# Fitting an antibody to a DUF4402 protein

How can an antibody grip a surface made largely of small and polar residues? This site on a DUF4402 domain-containing protein from Novosphingobium sp. is rich in alanine, serine and asparagine, offering many hydrogen-bonding groups but few large hydrophobic side chains. All structures and binding effects described here are computed, not measured.

Target sequence: MSEANRHFDQLEQVKMSKINKISALALSGAALAVAQPAYAQSSVDASVAVVNPLTIGSVLSLSFGDIVPGATAGSVTVDTNDTRTASGVTLASNGTTVRSGVVNLSGAGAATFSVAIGGVGGNPVKLTKSDDDAKSMTVDTFKVRVSTDNTETEQTSSIAGALASGAAALYIGGRLNVGASADLPVGEYSTNHTGGNPIQVTVSYN

Starting antibody Fv: VH: QVQLVQSGAEVKKPGSSVKVSCKASGGLLSKFIVSWVRQAPGQGLEWMGGIFVVLDKTNYAQKFQGRVTITADESSAYMELSSLRSEDTAVYYCATNSYPVPSLVSDYWGQGTLVTVSS VL: DIQMTQSPSTLSASVGDRVTITCRASQNVLKFLAWYQQKPGKAPNLLIYKASDLHTGVPSRFSGSGSGTEFTLTISSLQPDDLATYYCQQVAYGPTFGQGTKVEVK

Here is the predicted structure of the unmutated complex.
Amino acid sequence: MSEANRHFDQLEQVKMSKINKISALALSGAALAVAQPAYAQSSVDASVAVVNPLTIGSVLSLSFGDIVPGATAGSVTVDTNDTRTASGVTLASNGTTVRSGVVNLSGAGAATFSVAIGGVGGNPVKLTKSDDDAKSMTVDTFKVRVSTDNTETEQTSSIAGALASGAAALYIGGRLNVGASADLPVGEYSTNHTGGNPIQVTVSYN
Amino acid sequence: QVQLVQSGAEVKKPGSSVKVSCKASGGLLSKFIVSWVRQAPGQGLEWMGGIFVVLDKTNYAQKFQGRVTITADESSAYMELSSLRSEDTAVYYCATNSYPVPSLVSDYWGQGTLVTVSS
Amino acid sequence: DIQMTQSPSTLSASVGDRVTITCRASQNVLKFLAWYQQKPGKAPNLLIYKASDLHTGVPSRFSGSGSGTEFTLTISSLQPDDLATYYCQQVAYGPTFGQGTKVEVK
Repeated sequence: MSEANRHFDQLEQVKMSKINKISALALSGAALAVAQPAYAQSSVDASVAVVNPLTIGSVLSLSFGDIVPGATAGSVTVDTNDTRTASGVTLASNGTTVRSGVVNLSGAGAATFSVAIGGVGGNPVKLTKSDDDAKSMTVDTFKVRVSTDNTETEQTSSIAGALASGAAALYIGGRLNVGASADLPVGEYSTNHTGGNPIQVTVSYN
Repeated sequence: QVQLVQSGAEVKKPGSSVKVSCKASGGLLSKFIVSWVRQAPGQGLEWMGGIFVVLDKTNYAQKFQGRVTITADESSAYMELSSLRSEDTAVYYCATNSYPVPSLVSDYWGQGTLVTVSS
Repeated sequence: DIQMTQSPSTLSASVGDRVTITCRASQNVLKFLAWYQQKPGKAPNLLIYKASDLHTGVPSRFSGSGSGTEFTLTISSLQPDDLATYYCQQVAYGPTFGQGTKVEVK
């Protein structure tokens, strides 16, 4: 090498950990050579966060209480505050508690999530008579209240929510479609009987 | 409307325990989250823990973990604080959310219970 | 725990003044913030929840704003009944209160 300044190459190797900043300044005019770095180097940080999984804990069932069907089809609605209303159906009180469904969620701090409520397999939610699965009623028109916001929303698509302190409760209401009394024998109807189809609650982080 | 009525003032020695009760009237606690909040004389508010009554699910502030126990039934909630120190002298409130107020925010408050810990 | 820092600690204002109290969270609490009013010898009263929702029965001169880490309680025209200590509370994580802001008339 005819350049007496070629110990720059050694100096730049020694300086590599500090100096990827000496850019190509063209100071070539006055024997003024700006040393180009022998190579460029930088570092890129990486990170990951491990978070609590979104899980469903304790659940309580949705209960429409005791009813007497009318001569024609009607409905019974239980809202997310356990208020029951009816159209064409007589509401009775014979020991069965009226209650919205309750789902307890746990997960990461104030993480946001989505909820979808429907029947298993995309089929209608269906209550069948304990000893005759040909006798049934369906549930639709789901309402959801997330405890951390506490606004009741009728589900038309997925429902947004957030955890607070790693937890939330979901309150689930719905509308029971009640056929005429002639088609509904006295008895207990449940999604848990043969031929029934339960409420499926699907939650996921956003 | 739910009203929260707390047990009366207590004077305790260091190292003992205190149990404060909170009774609901005009309704049931079953659908509420009941919180316990304390306030030392001349100081701010401090959340101690809470219970989601219907699910019997408790959560405690880290500072009180191991010293506080919160329980409830349909009409009453209870807070027990053990290994009392003089700095535990405070007014202890029970408080609850009601629809549409979200969980852990409190719109009903008990009248408070003064606990004095004197050496 | 999430630190909640209120400003100012003490505030003197005249009847009719616009009063602003700020609350800063040490990390993002979304809109999971409430404001309370407390008068001497009394339990706190809820004013605002979800950062900006006015609780039933609270006068409309009270308003809340903000999200994330910065929040504001505003009293548009201070009344004598508004003399109190005000607390913010986050509930996104283990609930924590700000240290309080005492509002005095002068």

HC and LC denote the antibody's heavy and light chains, each numbered sequentially. Every design is built on and compared with the working design, meaning the best so far.

## The heavy-chain loops and their neighbors

What does HC F52L/N97T do to the starting antibody?

Prediction: Predicted binding is far weaker. Originally, HC F52 in CDR-H2 rests against target A169, while HC N97 in CDR-H3 grazes target N150. Losing the aromatic ring may matter, but the variant has no reliable pose from which to read new contacts.

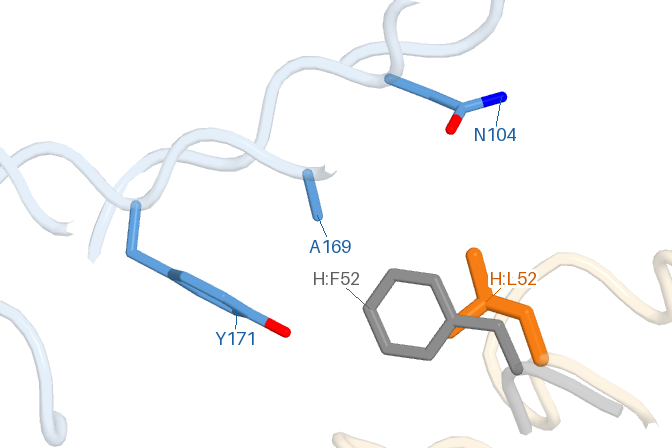
HC F52L is overlaid on the earlier pose near target N104, A169 and Y171, with the old side chain gray, the new one orange and target residues blue. Dashes in these pictures mark polar contacts in a single prediction; a bond that most other predictions lack is treated as absent in the text.

How does HC Y99F/S103R fare?

Prediction: The pair is computed to be strongly unfavorable. HC Y99 lies against target N81, R145 and N150, and HC S103 shares a backbone hydrogen bond with target S147. The edits remove both hydroxyls and add a long cation, leaving the binding mode uncertain.

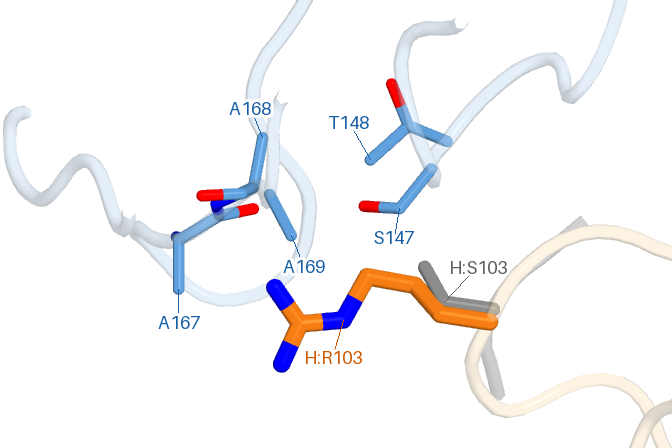
HC S103R is shown with target S147, T148 and A167 to A169.

What follows from HC P100I/S103N?

Prediction: It is predicted to destabilize the complex greatly, and no dependable pose emerges. Asparagine lengthens the polar side chain beside target S147. HC P100 only brushes target D149 and N150, so its role may be to shape CDR-H3.

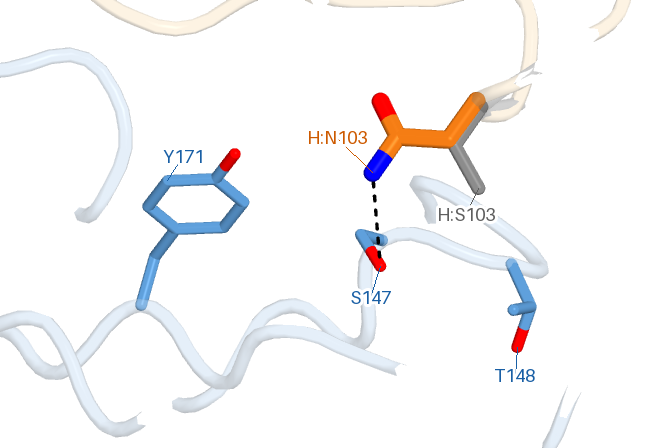
HC S103N appears beside target S147, T148 and Y171.

What happens with HC V101A/LC Y93I?

Prediction: Predicted binding is much weaker. HC V101 hydrogen-bonds to target N150 through its backbone, and LC Y93 in CDR-L3 covers target G109 and A110. Both replacements offer less packing surface, though their placement is too uncertain to establish a cause.

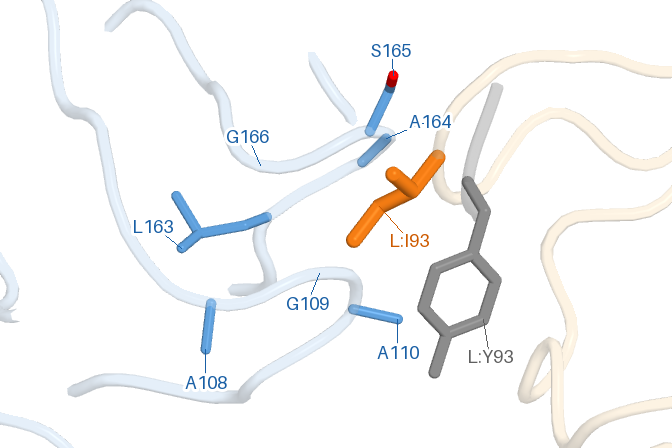
LC Y93I is overlaid on the earlier pose near target G109, A110 and S165.

How does the complex respond to HC K31R/N97H?

Prediction: The change is computed to be highly unfavorable. HC K31 in CDR-H1 forms a salt bridge with target D82. Arginine preserves the charge, while histidine puts a ring near target N150. Without a trustworthy pose, the contacts do not explain the loss.

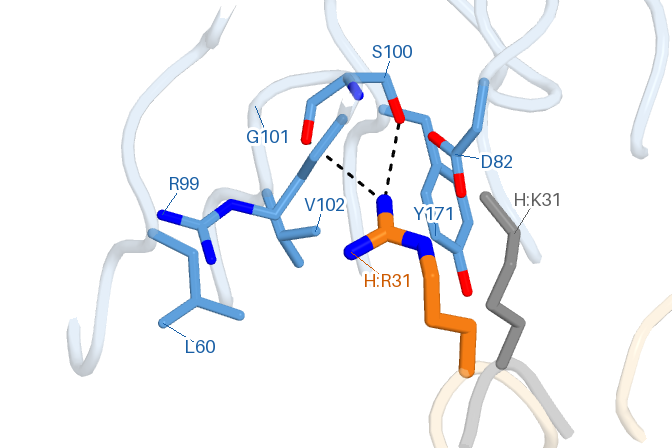
HC K31R is shown near target D82, R99 and S100.

What is the effect of HC P100W/S103L?

Prediction: Severe destabilization is predicted. Leucine replaces the serine against target S147, and bulky tryptophan removes proline's backbone constraint. The loop may change shape, but its new contacts cannot be assigned.

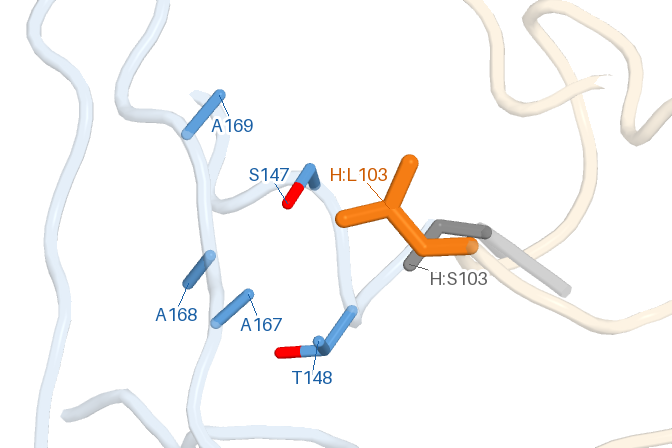
HC S103L appears with target S147, T148 and A167 to A169.

Does HC F52I/P100S help or hurt?

Prediction: Predicted binding is far weaker, with no settled pose. The design gives up both the aromatic ring on target A169 and a CDR-H3 proline, and either loss could be responsible.

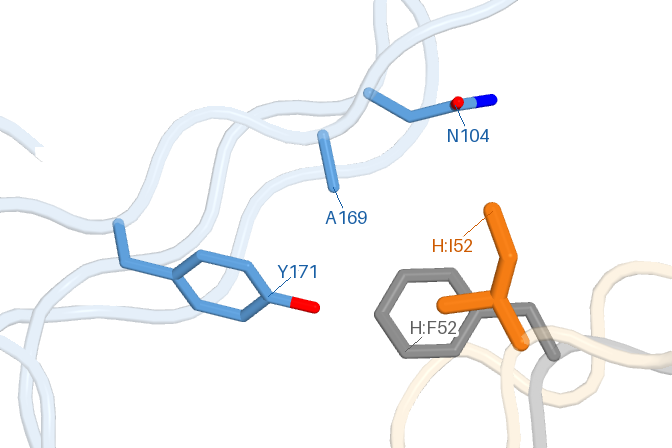
HC F52I is shown beside target N104, A169 and Y171.

What comes of HC S103G/L104I?

Prediction: These edits are computed to be very unfavorable. Glycine removes the side chain touching target S147, and isoleucine moves the branch point of a residue that skims target A164 and S165. A looser loop is plausible, although no reliable structure confirms it.

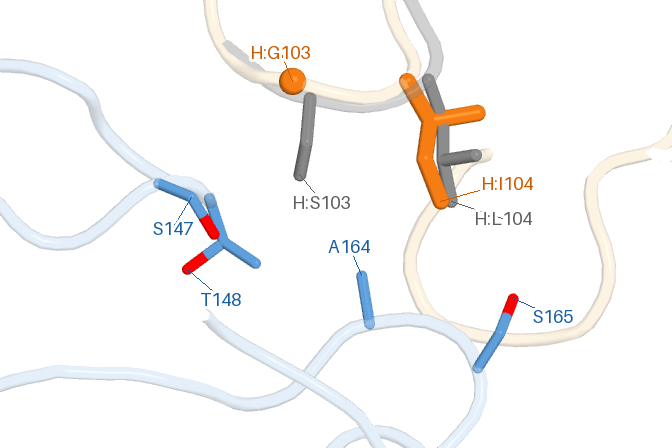
HC S103G/L104I is shown with target S147, T148, A164 and S165.

How does HC P100Y/V101H compare?

Prediction: It is predicted to destabilize the complex sharply, leaving the pose unresolved. Two rings enter the segment whose backbone bonds to target N150. Every replacement of HC P100 accompanies a large loss, suggesting a structural role, though none is tested alone.

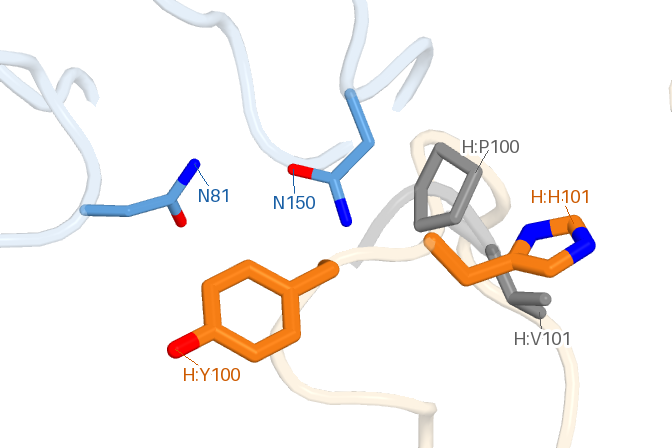
HC P100Y/V101H is overlaid on the earlier pose near target N81 and N150.

What about HC K31E/P102H?

Prediction: Much weaker binding is predicted. Glutamate could repel target D82, the former salt-bridge partner, while histidine replaces a proline resting on target T148 and D149. The new contacts are uncertain, and the starting antibody remains the working design.

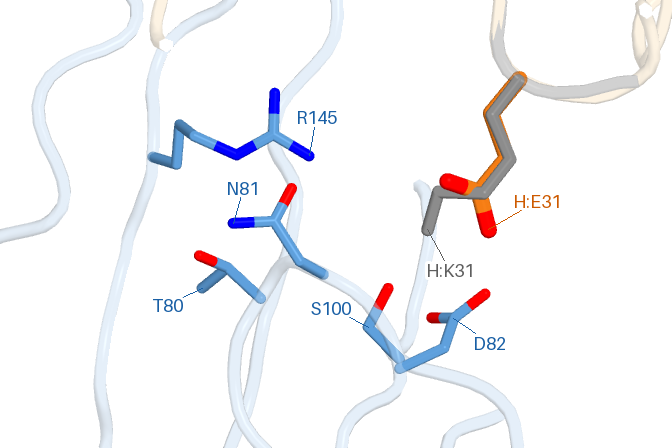
HC K31E is overlaid on the earlier pose near target N81, D82 and R145.

Where does HC S103F/LC Y93R lead?

Prediction: Predicted binding is stronger, and this becomes the working design. HC F103 keeps the backbone bond and packing with target S147 and also reaches target A169. LC R93 touches target G109 but loses A110.

Elsewhere, HC F52, V54 and L55 gain contacts with target V102, L60 and S58, respectively, while HC P102 leaves target D149. A flat ring may suit the small alanine side chain, but the two edits cannot be credited separately.

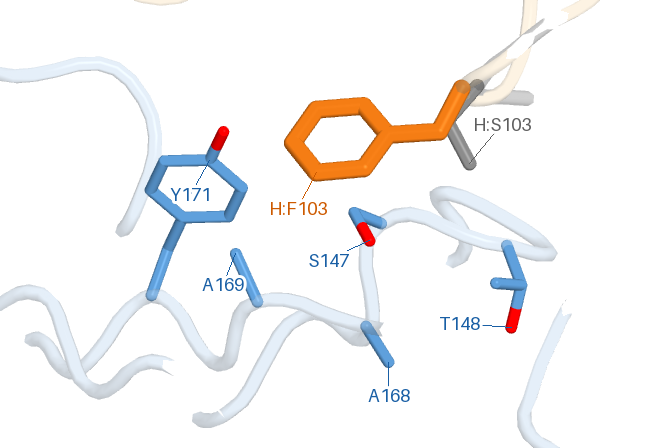
HC S103F appears among target S147, T148, A168, A169 and Y171.

## CDR-H2 and the light-chain contacts

What does HC V54M/LC G94T do?

Prediction: It is computed to be unfavorable and is not kept. HC M54 retains target L60 and adds target V102, a contact that HC F52 loses. LC T94 keeps its backbone bond to target S165, and HC N59 gains a bond there, but LC V91 loses its backbone bonds to that serine. Replacing glycine may distort CDR-L3 enough to outweigh the additions.

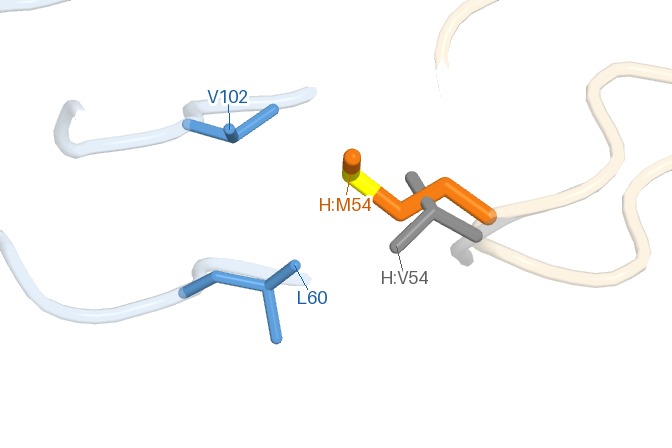
HC V54M is shown with target L60 and V102.

How does HC F52N/P102V perform?

Prediction: Predicted binding is far weaker, and the variant cannot be placed reliably. A small amide replaces the ring against target V102 and A169, probably a poor match for those nonpolar residues. Valine also replaces the proline on target T148.

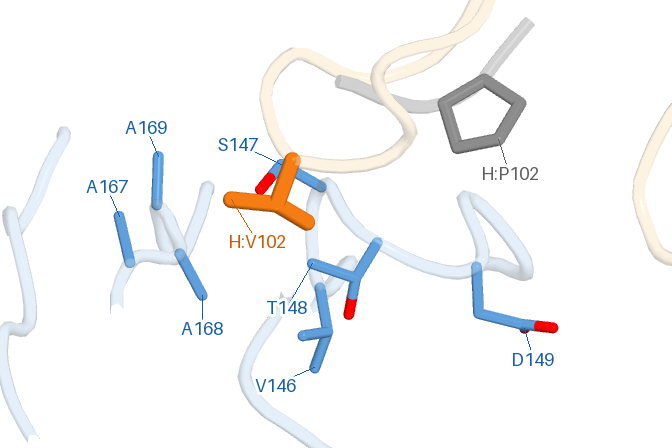
HC P102V is overlaid on the earlier pose near target S147, T148 and D149.

What results from LC L30K/V91I?

Prediction: The pair is predicted to stabilize the complex and joins the working design. LC L30 in CDR-L1 only grazes target A110 and A162, whereas lysine hydrogen-bonds to the target A110 backbone. LC I91 preserves the backbone bonds to target S165 and, being one carbon larger, reaches target A164. Either addition could contribute.

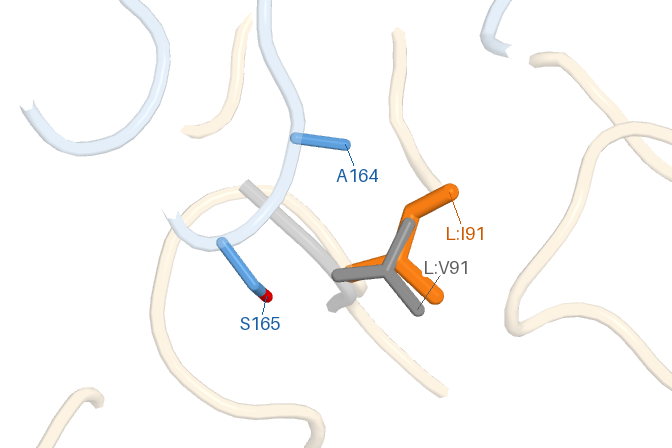
LC V91I appears beside target A164 and S165.

Is LC F32H/A92M favorable or unfavorable?

Prediction: It is computed to be strongly unfavorable, with no credible pose. LC F32 spans target A110, T148, A162 and A164, a mostly nonpolar patch that histidine may suit less well. Methionine might also crowd the backbone bond between LC A92 and target S165.

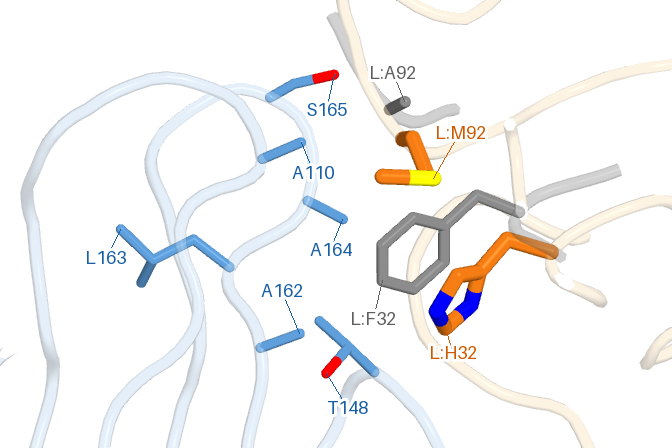
LC F32H/A92M is shown with target A110, T148 and A162 to S165.

## Around the target's alanine-rich strand

What changes with HC F52W/L104W?

Prediction: Stronger binding is predicted, and both edits are carried forward. HC W52 trades target V102 and A169 for target N104, L105, A167 and A168. Where leucine made only glancing contact, HC W104 lies against target A164, S165 and A167 and hydrogen-bonds to the A164 backbone.

HC L55 shifts from target S58 to G57, and HC K57 meets target S106. The HC K31 salt bridge and the HC V54 contact with target L60 disappear. Tryptophan's broad face and ring NH may compensate by covering small side chains and engaging exposed backbone.

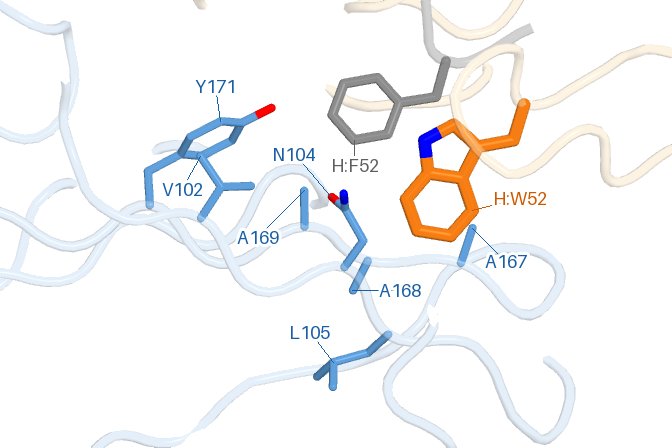
HC F52W appears among target V102, N104, L105 and A167 to A169.

What is the outcome of HC F103T/LC A92L?

Prediction: It is predicted to destabilize the complex greatly, so the working design stands. HC T103 keeps the backbone bond to target S147, adds further bonds there and touches target T148. However, it gives up the ring's packing, which by now spans target A167 to A169, and HC W104 also loses target A167.

LC L92 keeps its bond to target S165 and reaches target A110, while LC K30 and F32 lose their contacts with that alanine. The added hydrogen bonds, including one from HC N59 to target S165, apparently cannot offset these losses.

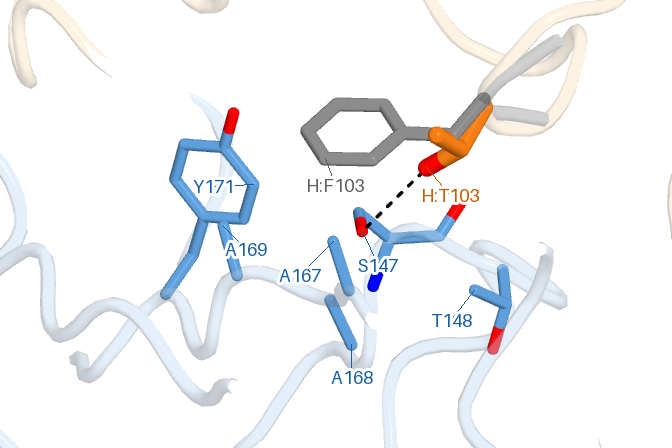
HC F103T is shown with target S147, T148 and A167 to A169.

## The whole interface

The best design combines HC F52W/S103F/L104W with LC L30K/V91I/Y93R. Its predicted binding is far stronger than that of the starting antibody, and its interface is modelled with confidence.

Final sequence: VH: QVQLVQSGAEVKKPGSSVKVSCKASGGLLSKFIVSWVRQAPGQGLEWMGGIWVVLDKTNYAQKFQGRVTITADESSAYMELSSLRSEDTAVYYCATNSYPVPFWVSDYWGQGTLVTVSS VL: DIQMTQSPSTLSASVGDRVTITCRASQNVKKFLAWYQQKPGKAPNLLIYKASDLHTGVPSRFSGSGSGTEFTLTISSLQPDDLATYYCQQIARGPTFGQGTKVEVK

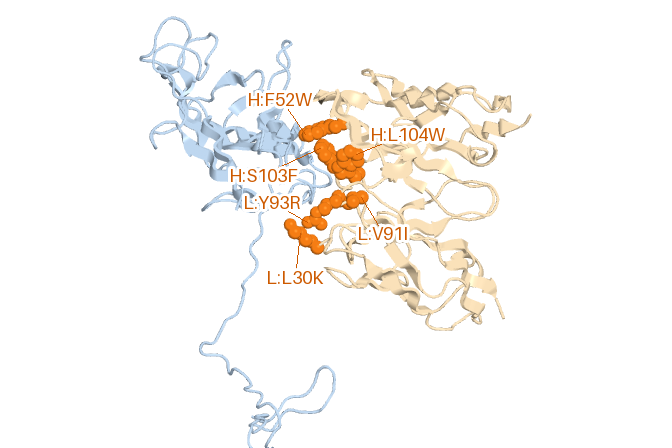
The final complex shows the target in pale blue and the antibody in pale orange, with side chains that differ from the start as orange spheres.

The predictions favor aromatic side chains at HC 52, 103 and 104 over the target's small residues from A164 to A169. On the light chain, they favor phenylalanine at 32, isoleucine at 91 and a long hydrogen-bond donor at 30, with arginine accommodated at 93. Backbone hydrogen bonds anchor this packing, linking CDR-H3 to target S147 and N150, and CDR-L3 to target S165. HC Y99 keeps its packing, and LC K50, never edited, keeps its salt bridge with target D149.

Because all edits come in pairs, preferences at single positions remain inferences. Within that limit, the predictions favor keeping HC P100, HC P102 and the small residues at LC 92 and 94, and they argue against trading aromatic coverage for smaller or more polar side chains, even when those add hydrogen bonds.